Side-chain swaps in a minibinder against a DUF2288 family protein

The target is a DUF2288 family protein from Verrucomicrobiaceae, or possibly one domain of it.

Target sequence: MSGPDDDKLRYQMLGDDGLTEEERLKKYTGPVSYDYLLGPLRNGVLVVVHEALDLAEVGMAFIRDDRKRVQAWLDEELLVKADEETFEKREGPEAYTAVVVSPFVLVR

Starting binder sequence: GPSRLIRAELFLYYFDPEESDMSVEEVIELYSSVLRSLAERIKEEEDEEDREEAIDLFRKAYERAEKFAKKNGKYEEFLEFLRRILQ

Structure prediction before any mutation:
């Protein structure tokens, strides 16, 4: 089942659309389906963001290469690489909110 | 734009093309995107240590992309892309 932003987010993964990454972050944040996430999940580039964190703030830290913040979040398990065996499947076209920071998809 | 070093580092650590359901062409495009990002960083980065790290990550990404492209019969396609990003 495809979410309303699935095609837009795929273009972000593949494309050079002439936007800065900050412009992409604002444009390519949105609801997505489980089906959209299968590729990133299997590729090891799907990152689950803890509810305590602001998804856009995490996206900007990746964009700005804030290594210390990103590493600290990983160390505290506030950011976790999704694993196909444990990632919870949800139904519906808007089951998750995702932000694309190529090549990663940040989700909750 | 600024640095993509953490994204390249995590990508190389986590990504396994053998477990991917992406097409061979899509995998090559993904590696190419990472390589382009690193090439741009190398050109723009004024800090010697960060530039050296970007070069190291570029080499690692290149080696993996080359190996994958050769294994899957797409080496010429990969080389054509490299020529374009290194113009």
């Amino acid at each position: 089942m495809s979410g309303p932003d699935d095609d837009k987010l795929r273009y972000q993964m593949l494309g050079d659309d002439g936007l800065t990454e900050e412009e992409r972050l604002k444009k390519y944040t949105g609801p997505v389906s489980y089906d959209y996430l299968l590729g990133p999940l299997r590729n090891g580039v799907l990152v689950v963001v803890h509810e305590a964190l602001d998804l856009a703030e995490v996206g900007m830290a990746f964009i700005r290469d804030d290594r210390k913040r990103v590493q600290a979040w990983l160390d505290e398990e506030l950011l976790v690489k999704a694993d196909e065996e444990t990632f919870e499947k949800r139904e519906g076209p808007e089951a998750y909110t995702a932000v694309v920071v190529s090549p990663f998809v940040l989700v909750r | 734009g600024p640095s993509r070093l953490i994204r390249a580092e995590l990508f190389l650590y986590y990504f396994d093309p053998e477990e991917s359901d992406m097409s061979v062409e899509e995998v090559i495009e993904l590696y190419s995107s990472v390589l382009r990002s690193l090439a741009e960083r190398i050109k723009e980065e004024e800090d010697e240590e960060d530039r050296e790290e970007a070069i190291d990550l570029f080499r690692k990404a290149y080696e993996r992309a080359e190996k994958f492209a050769k294994k899957n019969g797409k080496y010429e396609e990969f080389l054509e892309f490299l020529r374009r990003i290194l113009q």

Nothing here is measured in a lab: both the structures and the effect of each swap are computed predictions.

Trial 1. R7M with F15H scores below the starting design, which is the first baseline. In the baseline, Arg7 of the binder's first helix forms a salt bridge with target Glu21, hydrogen-bonds to the backbone of target Ser102 and lies against target Phe62, Val101 and Phe104. Binder Phe15, in a loop, touches target Asn43. The variant has no reliable pose, and the two swaps' effects cannot be separated.

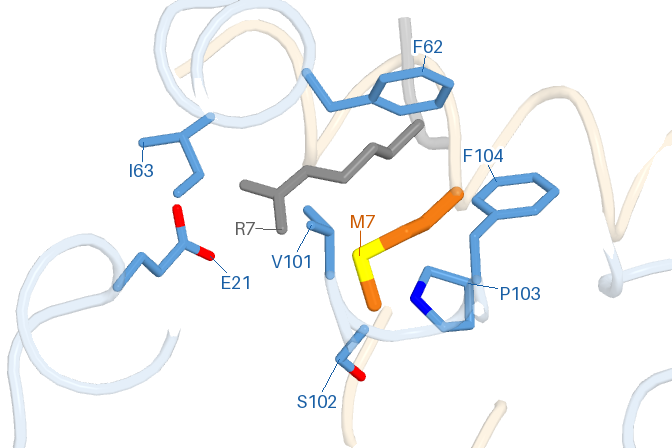
R7M near target Glu21, Phe62 and Phe104, with the variant laid onto the earlier pose; in close-ups, old side chains are gray, new ones orange and target residues blue. Only one of the repeated predictions is pictured each time, with dashes for its possible hydrogen bonds; a bond that most other predictions lack is treated as absent in the text.

Trial 2. R7K gives a poorer predicted binder, with no dependable placement on the target. Lysine keeps the positive charge, so charge alone seems insufficient; arginine's flat guanidinium group may be better at combining hydrogen bonding with packing.

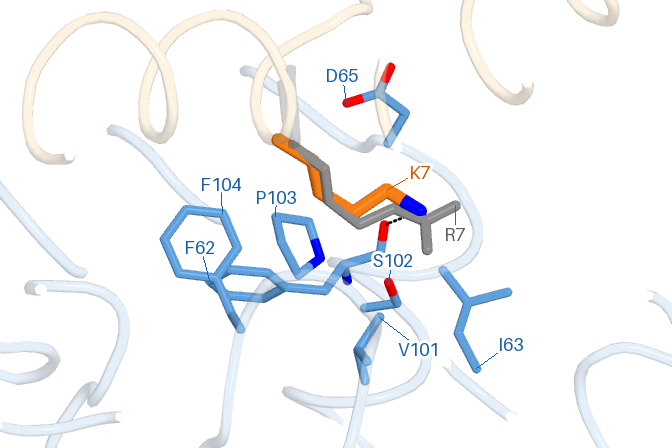
R7K beside target Phe62, Val101, Ser102 and Phe104.

Trial 3. R4S scores above the baseline and is carried forward. This binder loop position gives up a salt bridge with target Glu21, and the serine instead hydrogen-bonds to the backbone of target Phe62 and rests against target Asp65. Binder Leu5 and Asp50 gain contacts with target Arg67, while binder Ile6 and Asp21 lose some packing. A small polar residue may let the start of the helix settle more closely.

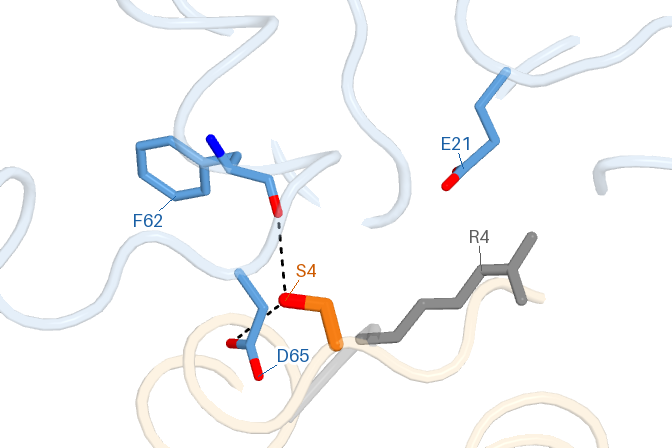
R4S with target Glu21, Phe62 and Asp65.

Trial 4. R7H scores level with the baseline and is not kept. The binder adopts a different pose, in which His7 hydrogen-bonds to the backbone of target Pro31 and leans on target Tyr36. The tie therefore does not show that histidine can do arginine's job at the original site.

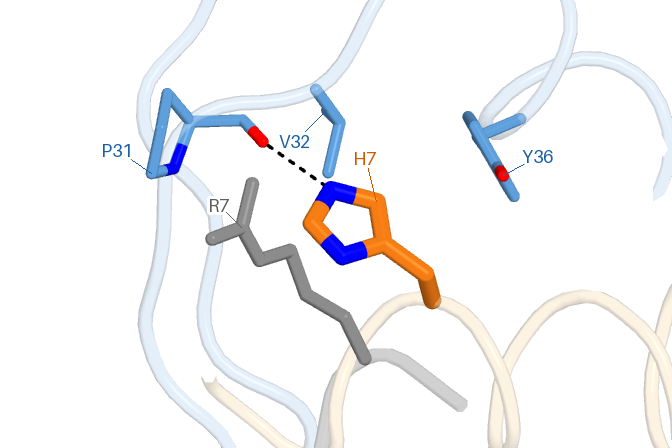
R7H near target Pro31, Val32 and Tyr36, with the old binder laid onto the new pose.

Trial 5. R7T falls far below the baseline, and its pose is uncertain. Short, branched threonine probably cannot span the distance from the binder helix to target Glu21 and Ser102 as arginine does.

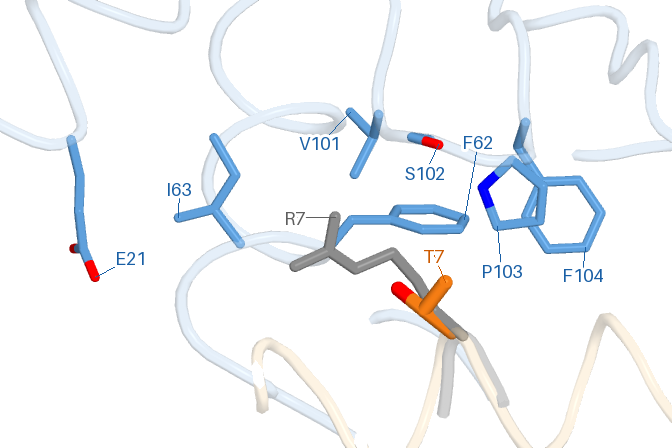
R7T among target Glu21, Phe62, Ser102 and Phe104.

Trial 6. R7Y is a much poorer predicted binder, also without a settled pose. A ring might seem suited to target Phe62 and Phe104, but tyrosine is rigid and uncharged. None of the replacements tried reproduces arginine's hold on this site, which suggests that its reach and polar tip matter together here.

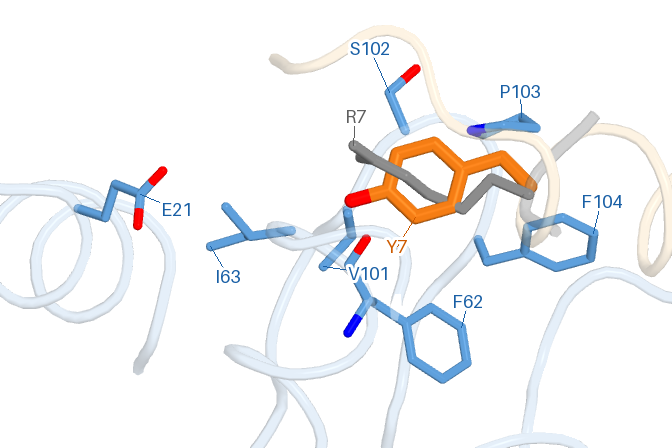
R7Y among target Glu21, Phe62, Val101 and Phe104.

Trial 7. L10V with F15S scores far below the baseline, and no trustworthy pose emerges. Leu10, in the binder's first helix, normally sits against the hydrophobic patch of target Phe62, Leu74 and Phe104. Valine may be too short to fill it, but serine also removes the binder ring that touches target Asn43, so either swap could be responsible.

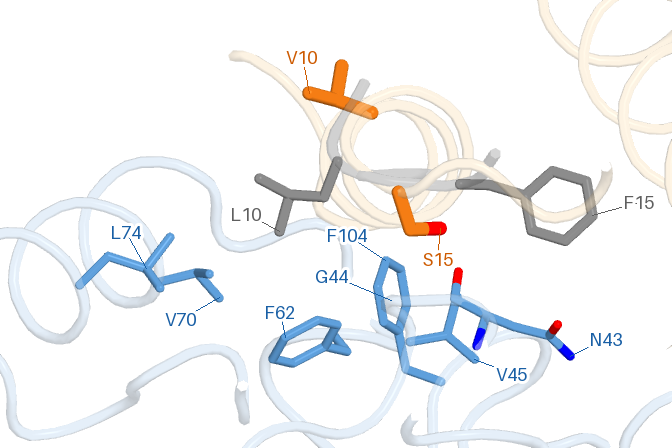
L10V and F15S near target Asn43, Phe62, Leu74 and Phe104, with the variant laid onto the earlier pose.

Trial 8. L5F yields a poorer predicted binder. Like leucine, the phenylalanine in the binder's first helix makes a backbone hydrogen bond to target Asp65 and touches target Arg67, and it adds packing against Asp65. These contacts do not explain the decline.

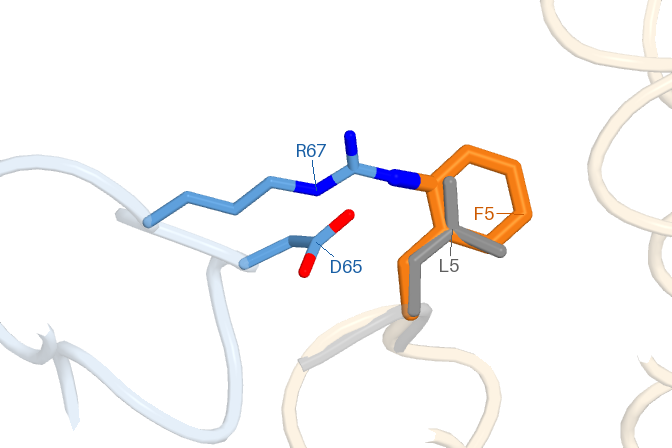
L5F beside target Asp65 and Arg67.

Trial 9. D50A leaves the prediction essentially unchanged and is not kept. Asp50, in the binder's third helix, forms a salt bridge with target Arg67, whereas alanine makes no lasting contact. The bridge appears dispensable, perhaps because binder Glu9 and Glu53 pair with the same arginine.

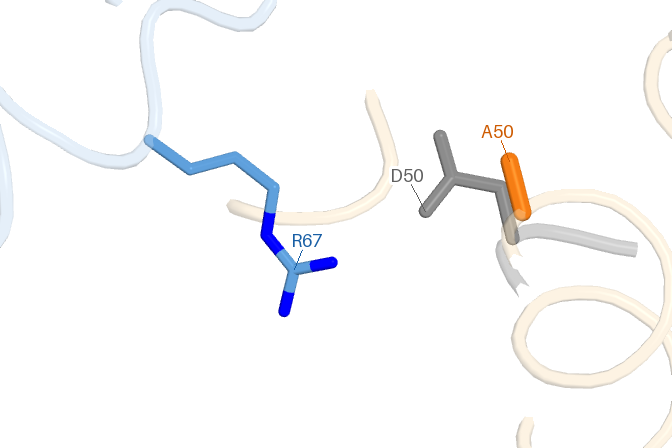
D50A and target Arg67.

Trial 10. E26S scores about the same as the baseline, which stays in place. The swap removes a salt bridge between the binder's second helix and target Arg10, and serine finds no steady partner. This ion pair seems to contribute little.

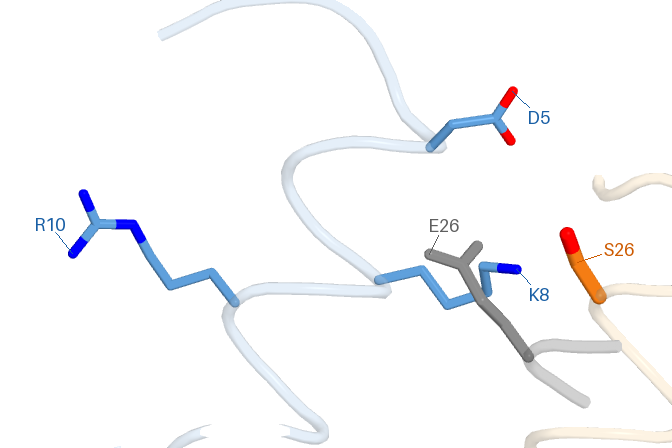
E26S near target Asp5, Lys8 and Arg10.

Trial 11. E53L is a better predicted binder and becomes the baseline. In the binder's third helix, a salt bridge with target Arg67 gives way to a glancing leucine contact, and binder Asp21 regains its packing against target Arg42. So light a touch hardly explains the gain, though thinning the cluster of binder acids around Arg67 may help.

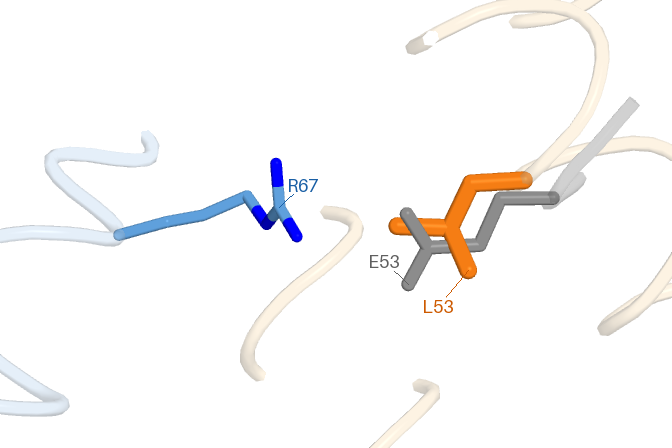
E53L and target Arg67.

Trial 12. With I6W, the design drops far below the baseline and has no reliable pose. Ile6, in the binder's first helix, lies against target Arg67 and Val70 while its backbone hydrogen-bonds to target Asp65. Tryptophan is probably too bulky where the chains approach this closely.

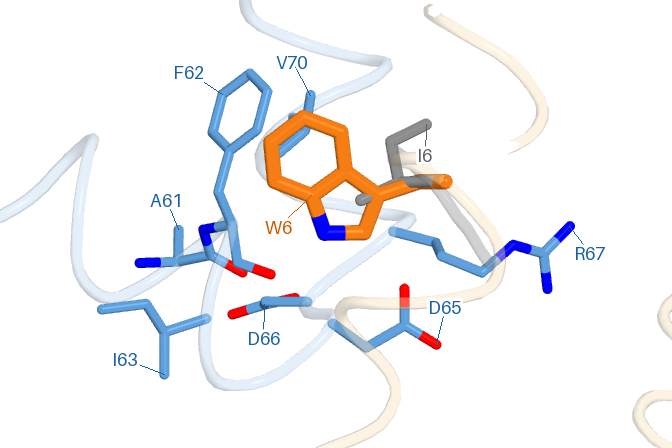
I6W near target Phe62, Asp65, Arg67 and Val70, with the variant laid onto the earlier pose.

Trial 13. S4I scores below the baseline. The binder's hydrogen bond to the backbone of target Phe62 disappears, and in a shifted pose Ile4 bonds to target Asp65 through its own backbone. Since serine outscores both arginine and isoleucine, this loop position seems to prefer a small hydrogen-bonding side chain.

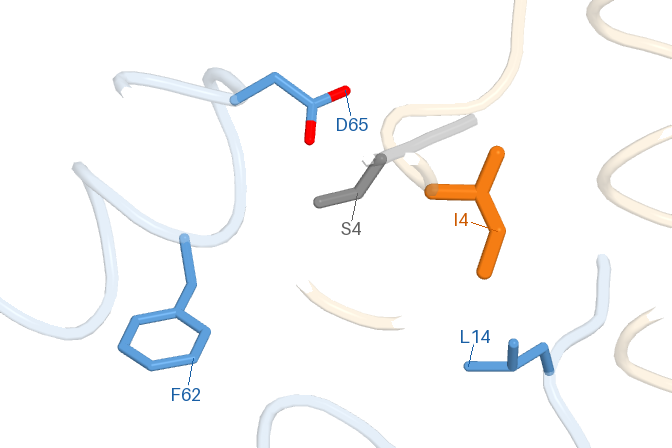
S4I with target Leu14, Phe62 and Asp65.

Trial 14. I6A with Y14L makes a better predicted binder, and both swaps in the first helix are carried forward. Binder Ala6 keeps the backbone bond to target Asp65 and touches target Phe62, Asp65 and Arg67, though no longer Val70. Binder Leu14 retains tyrosine's contacts with target Lys81 and Phe104, reaches target Leu74 and adds a backbone hydrogen bond to Lys81. Binder Tyr13, Phe15 and Glu19 newly engage target Leu74, Val45 and Lys81, respectively. Meanwhile binder Arg7 lets go of target Glu21, Ser102 and Phe104, so those contacts are not essential in this setting. Smaller side chains may let the helix seat more snugly, but neither swap can be credited alone.

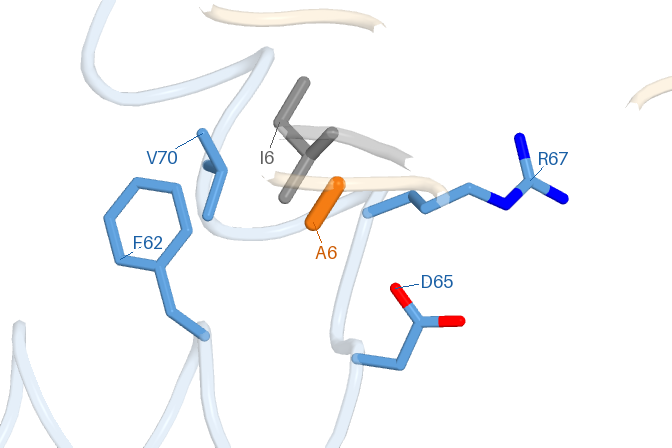
I6A among target Phe62, Asp65, Arg67 and Val70.

Trial 15. L14E with E19Q scores far below the baseline. Binder Glu14 stays in contact with target Lys81 but loses target Leu74 and Phe104, while Gln19, in the binder loop, trades the Lys81 salt bridge for a faint contact with target Arg42. Binder Tyr13 also leaves Leu74, and binder Arg7's restored bond to target Ser102 does not compensate. A charge beside the hydrophobic patch, the lost bridge, or both may be the cause.

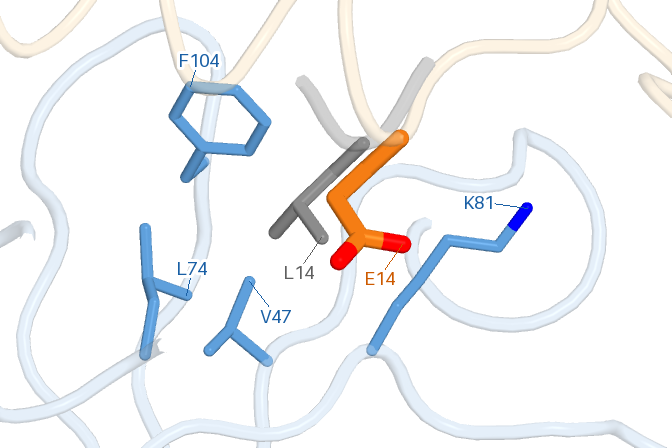
L14E near target Val47, Leu74, Lys81 and Phe104.

Trial 16. L30I is a poorer predicted binder. Both isomers, in the binder's second helix, rest on target Pro103, so the contacts offer no explanation. Isoleucine's branch near the backbone may suit the helix less well.

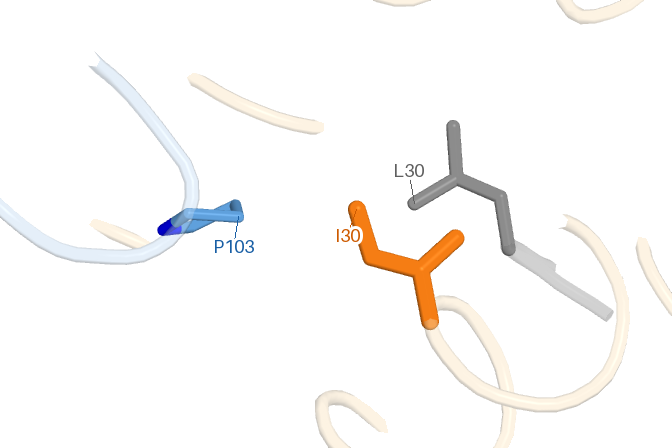
L30I and target Pro103.

Trial 17. E9I scores above the baseline and is kept. This position in the binder's first helix exchanges its salt bridge with target Arg67 for packing against that residue. Binder Tyr13 gains hydrogen bonds to target Asp75 and the backbone of target Leu74. Binder Ala6 moves from Arg67 to target Val70, and binder Leu14 loses target Phe104. As with E53L, a nonpolar neighbor seems to suit Arg67, perhaps by lying along the hydrocarbon part of its side chain.

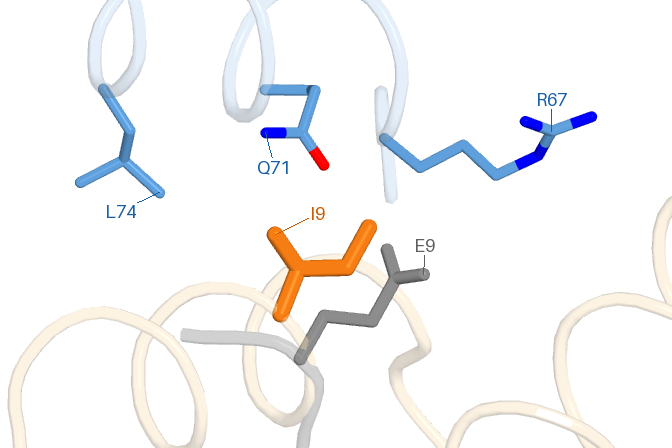
E9I with target Arg67, Gln71 and Leu74.

Trial 18. D21G ties roughly with the baseline and is not adopted. The binder loop keeps its backbone-to-backbone hydrogen bond with target Arg42 but stops packing against it. Binder Ser20 loses packing on target Asn43, and binder Ile9 picks up target Gln71. The aspartate side chain appears to add little.

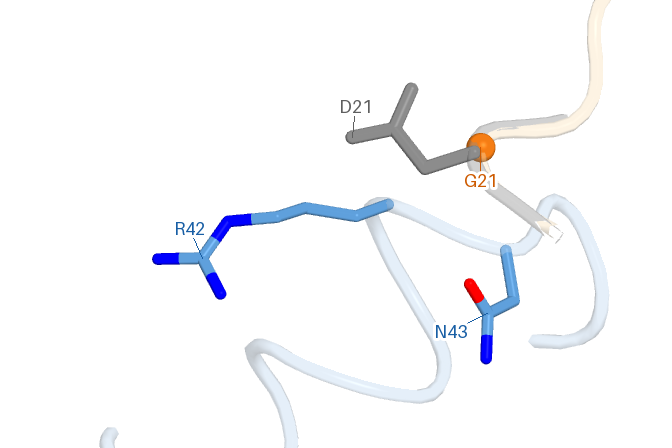
D21G beside target Arg42 and Asn43.

The best design overall is that of trial 17, carrying R4S, I6A, E9I, Y14L and E53L. It is a far better predicted binder than the starting design, and its interface is modelled with confidence.

Final binder sequence: GPSSLARAILFLYLFDPEESDMSVEEVIELYSSVLRSLAERIKEEEDEEDRELAIDLFRKAYERAEKFAKKNGKYEEFLEFLRRILQ

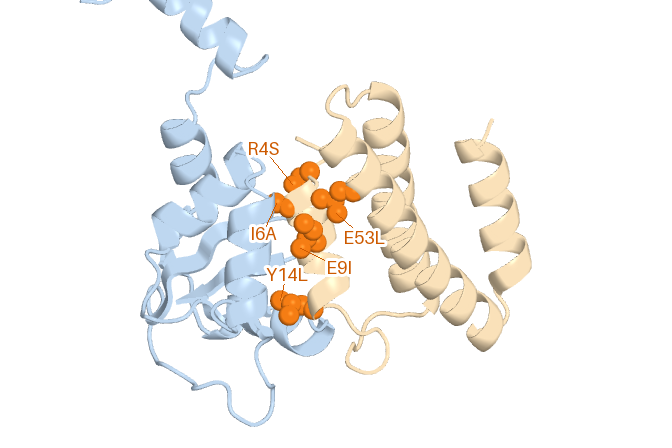
The final complex, with the target pale blue, the binder pale orange and side chains that differ from the start as orange spheres.

The predictions favor a binder whose first helix lies closely along the target's hydrophobic patch. Binder Leu10 covers target Phe62, Leu74 and Phe104, flanked by binder Phe11 on Phe104 and binder Leu14 on target Val47 and Leu74. At the start of the helix, the preferred residues are small: binder Ser4 and the backbones of binder Leu5 and Ala6 hydrogen-bond to target Asp65. The support for Ala6, Leu10 and Leu14 comes from paired swaps. Arginine remains the best-supported choice at binder position 7, although it finally just packs against target Val101.

Around target Arg67, the predictions prefer aliphatic side chains at binder positions 9 and 53, while binder Glu49 and Asp50 still supply salt bridges. Further polar contacts join binder Tyr13 to target Asp75, binder Glu19 to target Lys81 and the binder loop to target Arg42 and Asn43. The side chains at binder positions 21, 26 and 50 appear to matter little. The changes to avoid in the binder are large residues at 4, aromatic rings at 5 and 6, isoleucine at 30, lysine, threonine or tyrosine at 7 and, less certainly, a shorter residue at 10 or a charge at 14.